Substitutions in a minibinder against an EfeO-type cupredoxin-like domain

The target is the EfeO-type cupredoxin-like domain-containing protein from Erwinia typographi.

Target sequence: MPITLTDSGFLPNELTAFAGKKLNIRMTNISSRVAELESYDMKFEKITPQGKTVSVFAGPLRPGKYRFFDDYSLSGYSGWLTVREE

Starting minibinder sequence: SVERRFRRIAGSARDMPELAEALDDRIQRLRREGGREGDREASAYKDLFKDYVQAVNREEAAQ

Co-folded model of the target and the binder:
């Protein structure tokens, strides 16, 4: 599941997935700054240099809504993963 | 100490992306393998690097 971090936030900032399998979220940081991809709900944190692509893993997850964010952003850029039953 | 080890890692890194990658690797290992003490050290590295990055970002934004 690819996402891009820009100077204006995550693109896309809303994702969907099905429950019960491990997910790989790949973020490419095209912003001008070092960022930290973090989620308390999905239990990852990953420092992401500008210009780099990183991967984090989540799950398997139950149906629900799970937040991720850039911990270094001053405006609090966030995104959401909605997990549904198949 | 964590601060002294942070300075050593920062001094050996060639640029910010290299430093970020090195610190991320150490933080991930400490969280995974270090128990409660590892979590405390990982959080300390994270705080030190966040302060460092914010200082660099302030210098770049000062116009």
């Amino acid at each position: 599941m690819p996402i891009t971090l820009t100077d204006s936030g995550f693109l896309p900032n809303e994702l969907t997935a099905f429950a019960g399998k491990k997910l790989n979220i790949r973020m490419t940081n095209i912003s001008s700054r070092v960022a930290e991809l973090e989620s308390y709900d999905m239990k990852f944190e990953k420092i992401t240099p500008q210009g780099k692509t990183v991967s984090v893993f989540a799950g398997p997850l139950r149906p629900g809504k799970y937040r991720f964010f850039d911990d270094y952003s001053l405006s609090g850029y966030s995104g959401w993963l909605t997990v549904r039953e198949e | 100490s964590v601060e002294r080890r942070f300075r050593r890692i920062a001094g050996s890194a060639r640029d910010m992306p290299e430093l970020a990658e090195a610190l991320d690797d150490r933080i991930q290992r400490l969280r995974r393998e270090g128990g409660r003490e590892g979590d405390r050290e990982a959080s300390a590295y994270k705080d030190l690097f966040k302060d460092y990055v914010q200082a660099v970002n302030r210098e770049e934004a000062a116009q």

All the structures and binding effects described here come from computation, and none has been measured.

1. What happens when the binder's helix 3 receives F49→H and N57→D? Computed binding goes up sharply, and this mutant becomes the best design so far. F49 lay against the target's V34, I47 and Y72, whereas H49 touches only Y72 and hydrogen bonds to it. D57 has no steady partner, although N57 touched the target's R33. Elsewhere, the binder's K50 gains a hydrogen bond to the target's D71 backbone, while its M16 and V53 lose contact with the target's V34 and Y72, respectively. A ring that can hydrogen bond may suit the tyrosine, but the two substitutions share the credit.

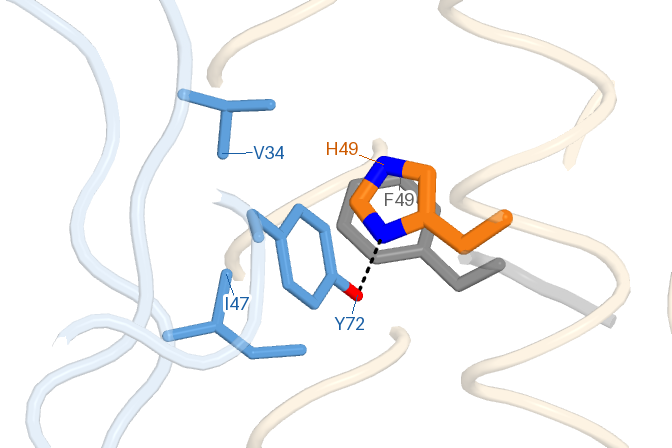
F49→H near the target's V34, I47 and Y72, with the old side chain in gray, the new one in orange and target residues in blue. Here and below, any dashes link polar atoms that lie close in one sampled model; a bond that most other predictions lack is treated as absent in the text.

2. How does the binder respond to D24→F in helix 2 and H49→W in helix 3? The pair is predicted to be very harmful, and the mutant cannot be placed reliably on the target. D24 forms a salt bridge with the target's K46 and a hydrogen bond to its I47 backbone, and phenylalanine's side chain can do neither. Tryptophan may also be too bulky to take over from H49 beside the target's Y72.

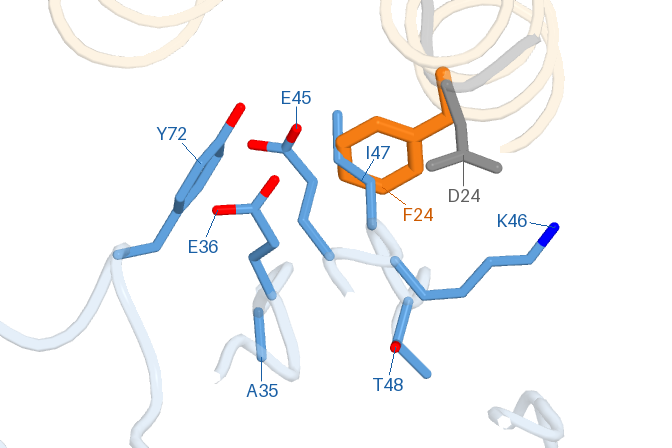
D24→F laid onto the earlier design's pose, near the target's E45, K46 and I47.

3. What about D24→Q with Q28→A, both in helix 2? This is expected to be a much weaker binder, with no trustworthy bound arrangement. Glutamine lacks the charge that pairs D24 with the target's K46, and alanine cannot reproduce Q28's hydrogen bond to the target's E45 backbone. The helix plausibly needs these polar links to hold it along the target's strand.

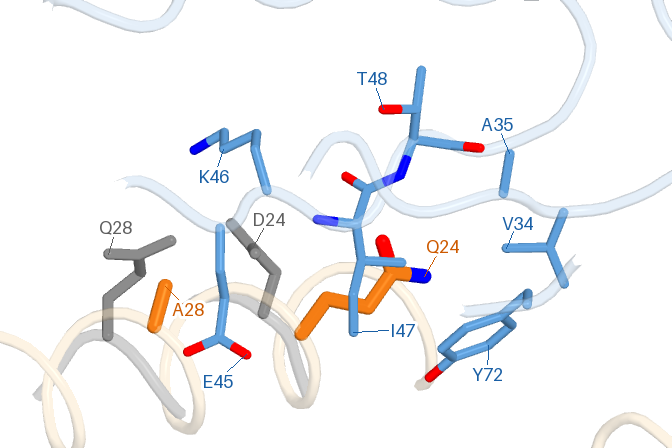
D24→Q and Q28→A laid onto the earlier design's pose, near the target's E45, K46 and I47.

4. Where do P17→T in helix 2 and K50→R in helix 3 take the design? They are computed to be strongly favorable, giving a new best design so far. P17 only grazed the target's P49, while T17 rests against it. R50 keeps lysine's salt bridge to the target's D71 and its contact with Y72, but gives up the backbone hydrogen bond. The binder's M16, H49 and V53 regain contact with the target's V34, I47 and Y72, respectively. Removing a proline may let helix 2 settle more closely, though neither substitution is tested alone.

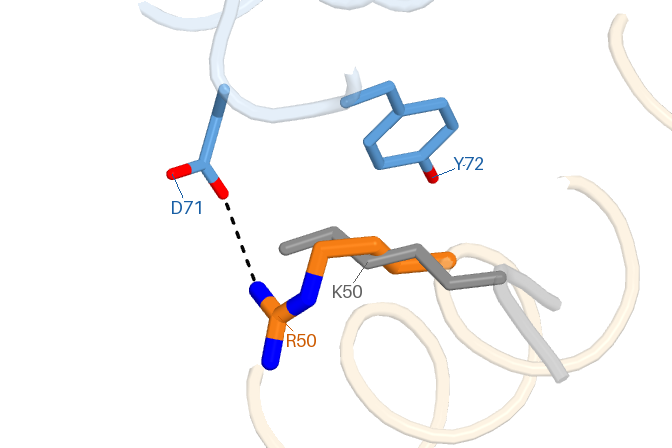
K50→R beside the target's D71 and Y72.

5. What follows from L23→F and D24→E in helix 2? Computed binding drops steeply. F23 only brushes the target's I47, as leucine did. E24 still touches the target's K46 and I47 and keeps the backbone hydrogen bond, but the salt bridge to K46 is gone. The extra methylene may put the charge in the wrong place, although the phenylalanine could also contribute to the loss.

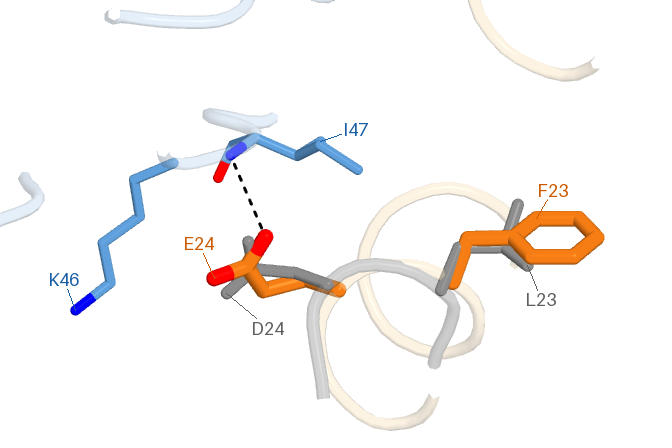
D24→E and L23→F near the target's K46 and I47.

6. How does A20→F in helix 2 fare alongside R50→K in helix 3? The combination is predicted to be very harmful, and its position on the target is uncertain. A20 sits against the target's P49, where a phenyl ring may not fit. Lysine at binder position 50 has already paired with the target's D71 in earlier designs, so suspicion falls more on F20.

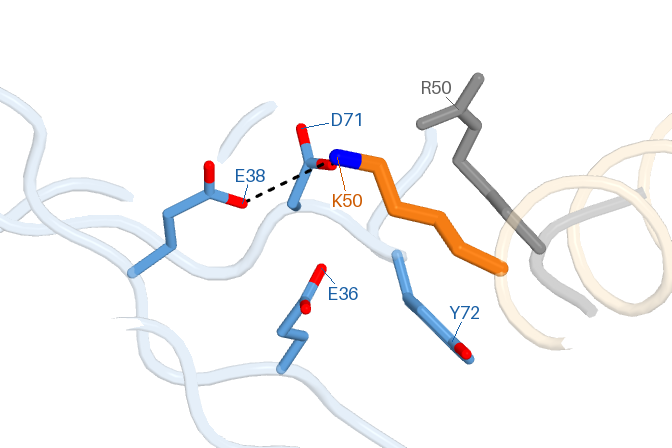
R50→K near the target's E36, E38, D71 and Y72.

7. What if helix 2 carries E21→L and D24→E? The mutant is expected to be a far weaker binder, and no dependable complex emerges. E21 only skims the target's P49 and K52, so it has little direct contact to lose. E24 recurs from mutant 5, which suggests that lengthening the acid that faces the target's K46 is the shared problem.

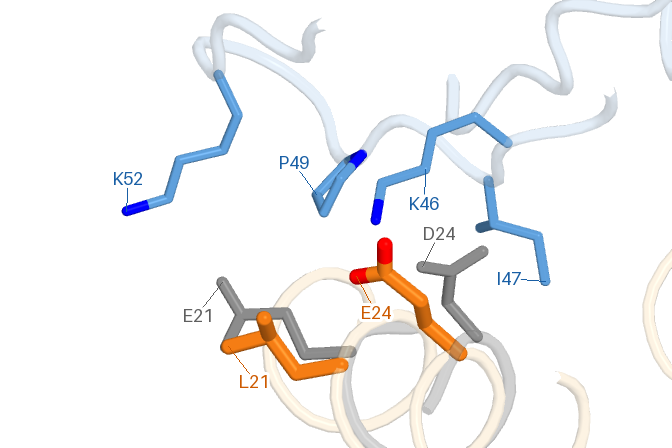
D24→E and E21→L laid onto the earlier design's pose, near the target's K46, I47, P49 and K52.

8. What comes of R50→V and D57→E in helix 3? They are computed to be highly unfavorable, leaving the binder's placement in doubt. In the best design so far, R50 forms a salt bridge with the target's D71, and D57 by now forms one with the target's R33. Valine removes the first charge, and glutamate extends the reach of the second. Either could matter, as could valine's poor fit to helices.

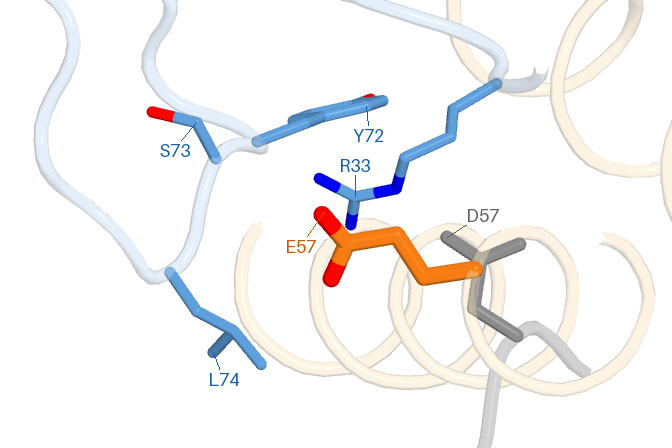
D57→E laid onto the earlier design's pose, near the target's R33, Y72 and L74.

9. What is the effect of I27→V in helix 2 with H49→F in helix 3? Computed binding goes down a long way. V27 rests against the target's E45, which isoleucine only grazed. F49 adds contact with the target's V34 but loses histidine's hydrogen bond to Y72. Although the binder's K46 gains a backbone hydrogen bond with that tyrosine, its V53 loses contact there, and its Q54 lets go of the target's Y72 backbone and L74. Added nonpolar contact apparently fails to make up for a looser hold on this loop.

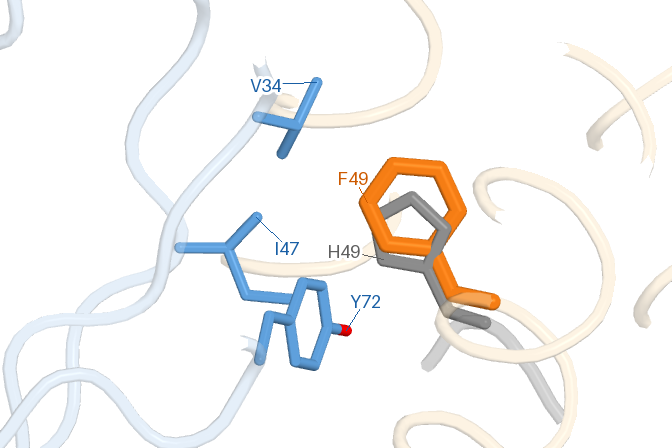
H49→F among the target's V34, I47 and Y72.

10. How do Q54→H and E60→R in helix 3 affect the design? They are predicted to be helpful, and this mutant becomes the best design so far. Like glutamine, H54 hydrogen bonds to the target's Y72 backbone and lies against its L74. R60 just reaches the target's S32, whereas E60 had no steady partner. Such similar contacts do not clearly explain the gain.

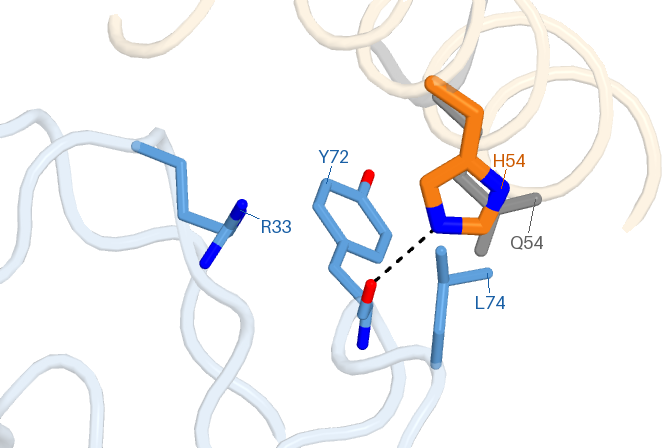
Q54→H near the target's R33, Y72 and L74.

11. What do A20→P in helix 2 and H54→F in helix 3 bring? A much weaker binder is expected, with no reliable fit to the target. Proline may distort the helix just where A20 meets the target's P49. Phenylalanine keeps a ring at binder position 54 but cannot make histidine's hydrogen bond to the target's Y72 backbone.

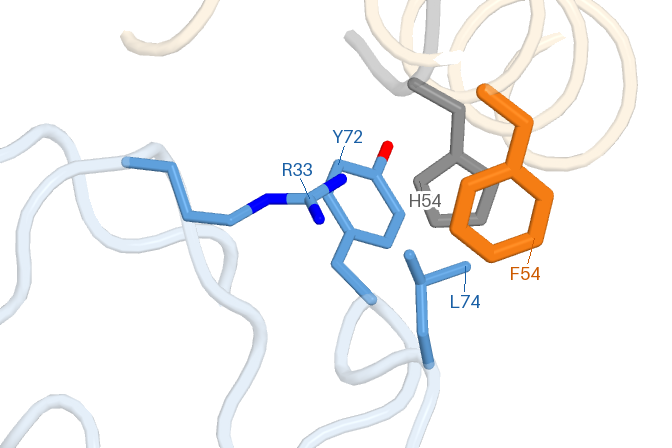
H54→F near the target's R33, Y72 and L74.

12. What happens with glutamate in both helices, through A20→E and R60→E? Computed binding falls sharply, and the bound arrangement is uncertain. R60→E restores a residue that earlier designs accommodated, and gives up only a glancing contact with the target's S32. The likelier trouble is A20→E, which puts a longer, charged side chain against the target's nonpolar P49.

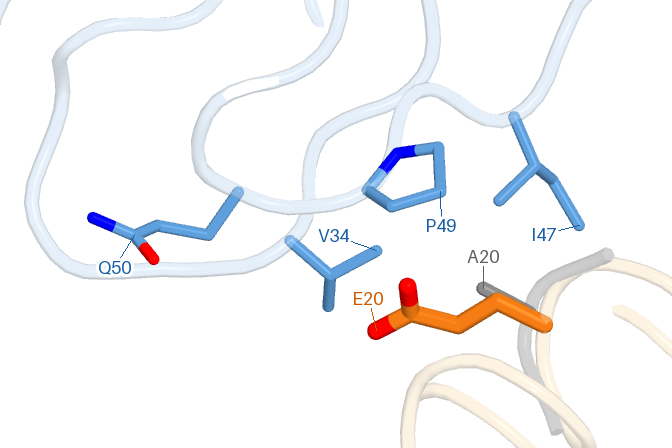
A20→E near the target's V34, I47, P49 and Q50.

13. How does E21→K in helix 2 combine with H49→F in helix 3? The result is computed to be strongly unfavorable. K21 loses glutamate's faint contacts with the target's P49 and K52. As in mutant 9, F49 reaches the target's V34 but drops the hydrogen bond to Y72, while the binder's K46 gains a backbone hydrogen bond with that tyrosine. The repeat strengthens the inference that histidine's polar ring matters here.

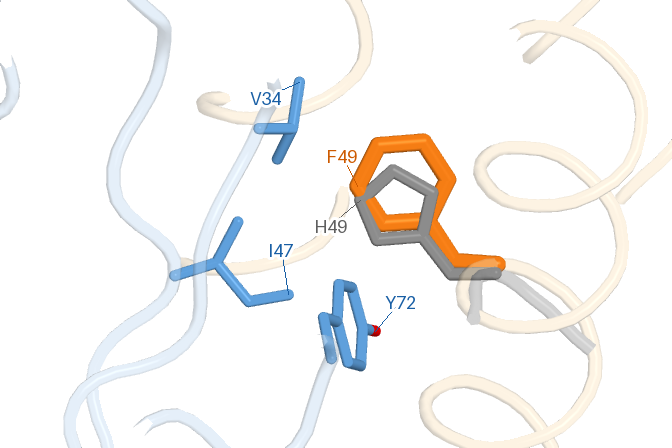
H49→F beside the target's V34, I47 and Y72.

14. What about isoleucine in both helices, through E21→I and R50→I? The pair is predicted to be harmless but no improvement, so it is not carried forward. I21 merely brushes the target's P49. I50 loses the salt bridge yet lies against the target's D71 and Y72. Nearby contacts shift too: the binder's A20 picks up the target's V34, and its H49 leaves the target's I47. Nonpolar contact can apparently stand in for charge at position 50, so charge loss alone is an unlikely explanation for mutant 8.

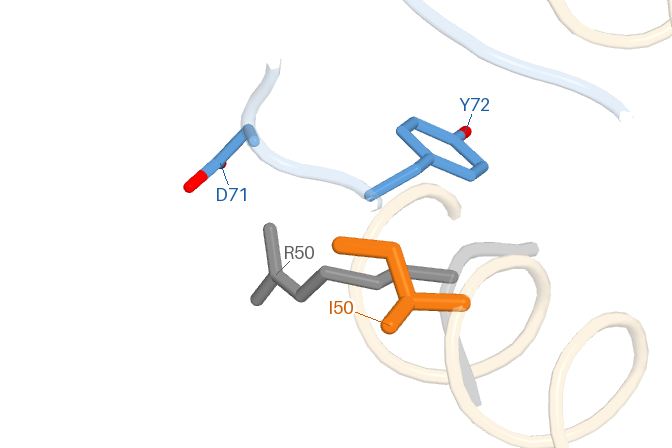
R50→I beside the target's D71 and Y72.

15. What do L23→M in helix 2 and R50→K in helix 3 do? Computed binding stays about level, and the best design so far is kept. M23, like leucine, hardly reaches the target's I47. K50 retains the salt bridge to the target's D71 and the contact with Y72, and adds a hydrogen bond to the D71 backbone. Lysine's adequacy here points again to A20→F in mutant 6, and hints that T17 mattered in mutant 4.

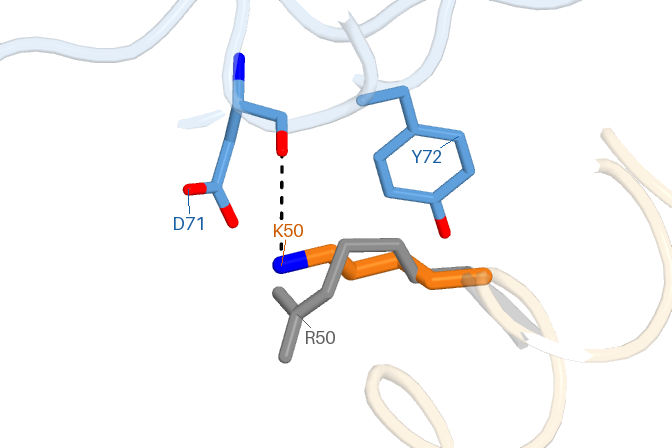
R50→K next to the target's D71 and Y72.

16. How does helix 2 take T17→Y together with D24→E? This is expected to be a far weaker binder, and it finds no convincing position on the target. Tyrosine may crowd the target's P49, against which T17 rests. E24 is again suspect, since it accompanies a large predicted loss with each partner tried.

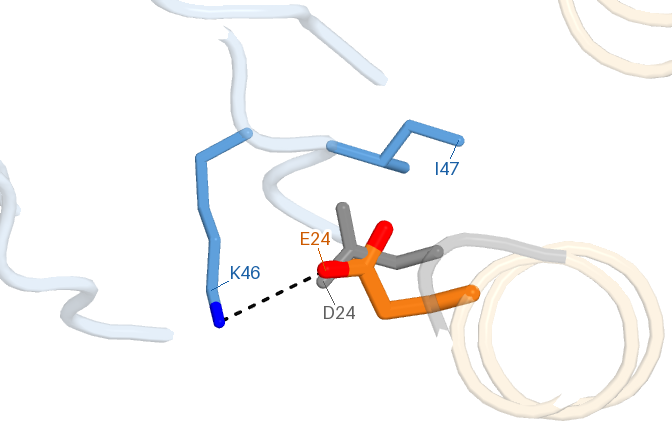
D24→E beside the target's K46 and I47.

17. What results from E21→R and R31→N in helix 2? They are predicted to be very harmful, with the complex too uncertain to show new contacts. Asparagine is short and neutral, so it cannot replace R31's salt bridge to the target's E45. R21 also brings positive charge near the target's K52, which may add repulsion.

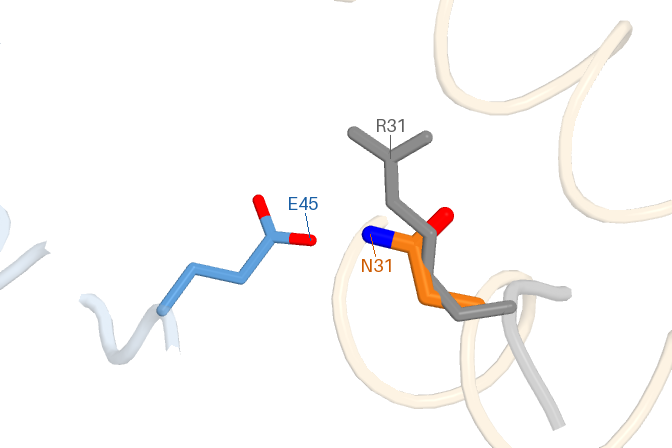
R31→N laid onto the earlier design's pose, near the target's E45.

The best design overall is mutant 10, which carries P17→T, F49→H, K50→R, Q54→H, N57→D and E60→R. Its interface is modelled with confidence, and it is expected to be a much stronger binder than the starting design.

Final minibinder sequence: SVERRFRRIAGSARDMTELAEALDDRIQRLRREGGREGDREASAYKDLHRDYVHAVDRERAAQ

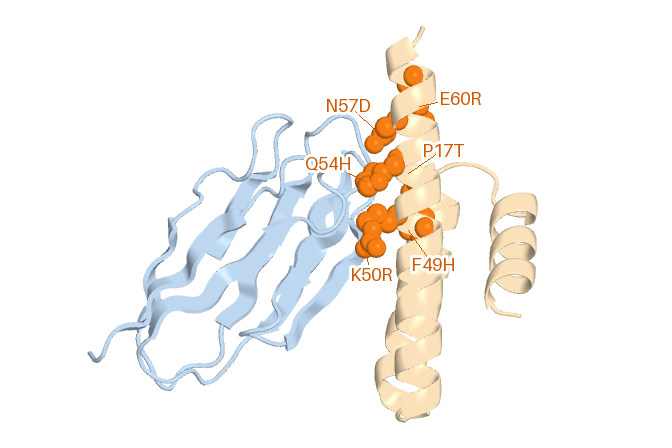
The final complex, with the target in pale blue, the binder in pale orange and the side chains that differ from the start as orange spheres.

So what does this target want from a binder? Since substitutions always come in pairs, the preferences at single positions are inferences. On helix 2, the predictions favor compact side chains, T17 and A20, against the target's P49, with M16 covering the target's V34. They also favor polar partners along the target's strand: the short acid D24 for K46 and the I47 backbone, Q28 for the E45 backbone, and R31 for the E45 charge.

On helix 3, the predictions favor surrounding the target's Y72 with the hydrogen-bonding H49 and H54 and the nonpolar V53. The binder's K46 pairs with the target's acidic E36, E38, E45 and D71, and the binder's D57 pairs with the target's R33. Binder position 50 is more forgiving, accepting arginine, lysine or isoleucine, while positions 21, 23 and 60 lie at the fringe of the interface.

The predictions argue against replacing the binder's D24, even with glutamate, and against bulk, charge or proline at position 20. They also discourage shortening and neutralizing R31, or trading either interface histidine for phenylalanine, which cannot make their hydrogen bonds.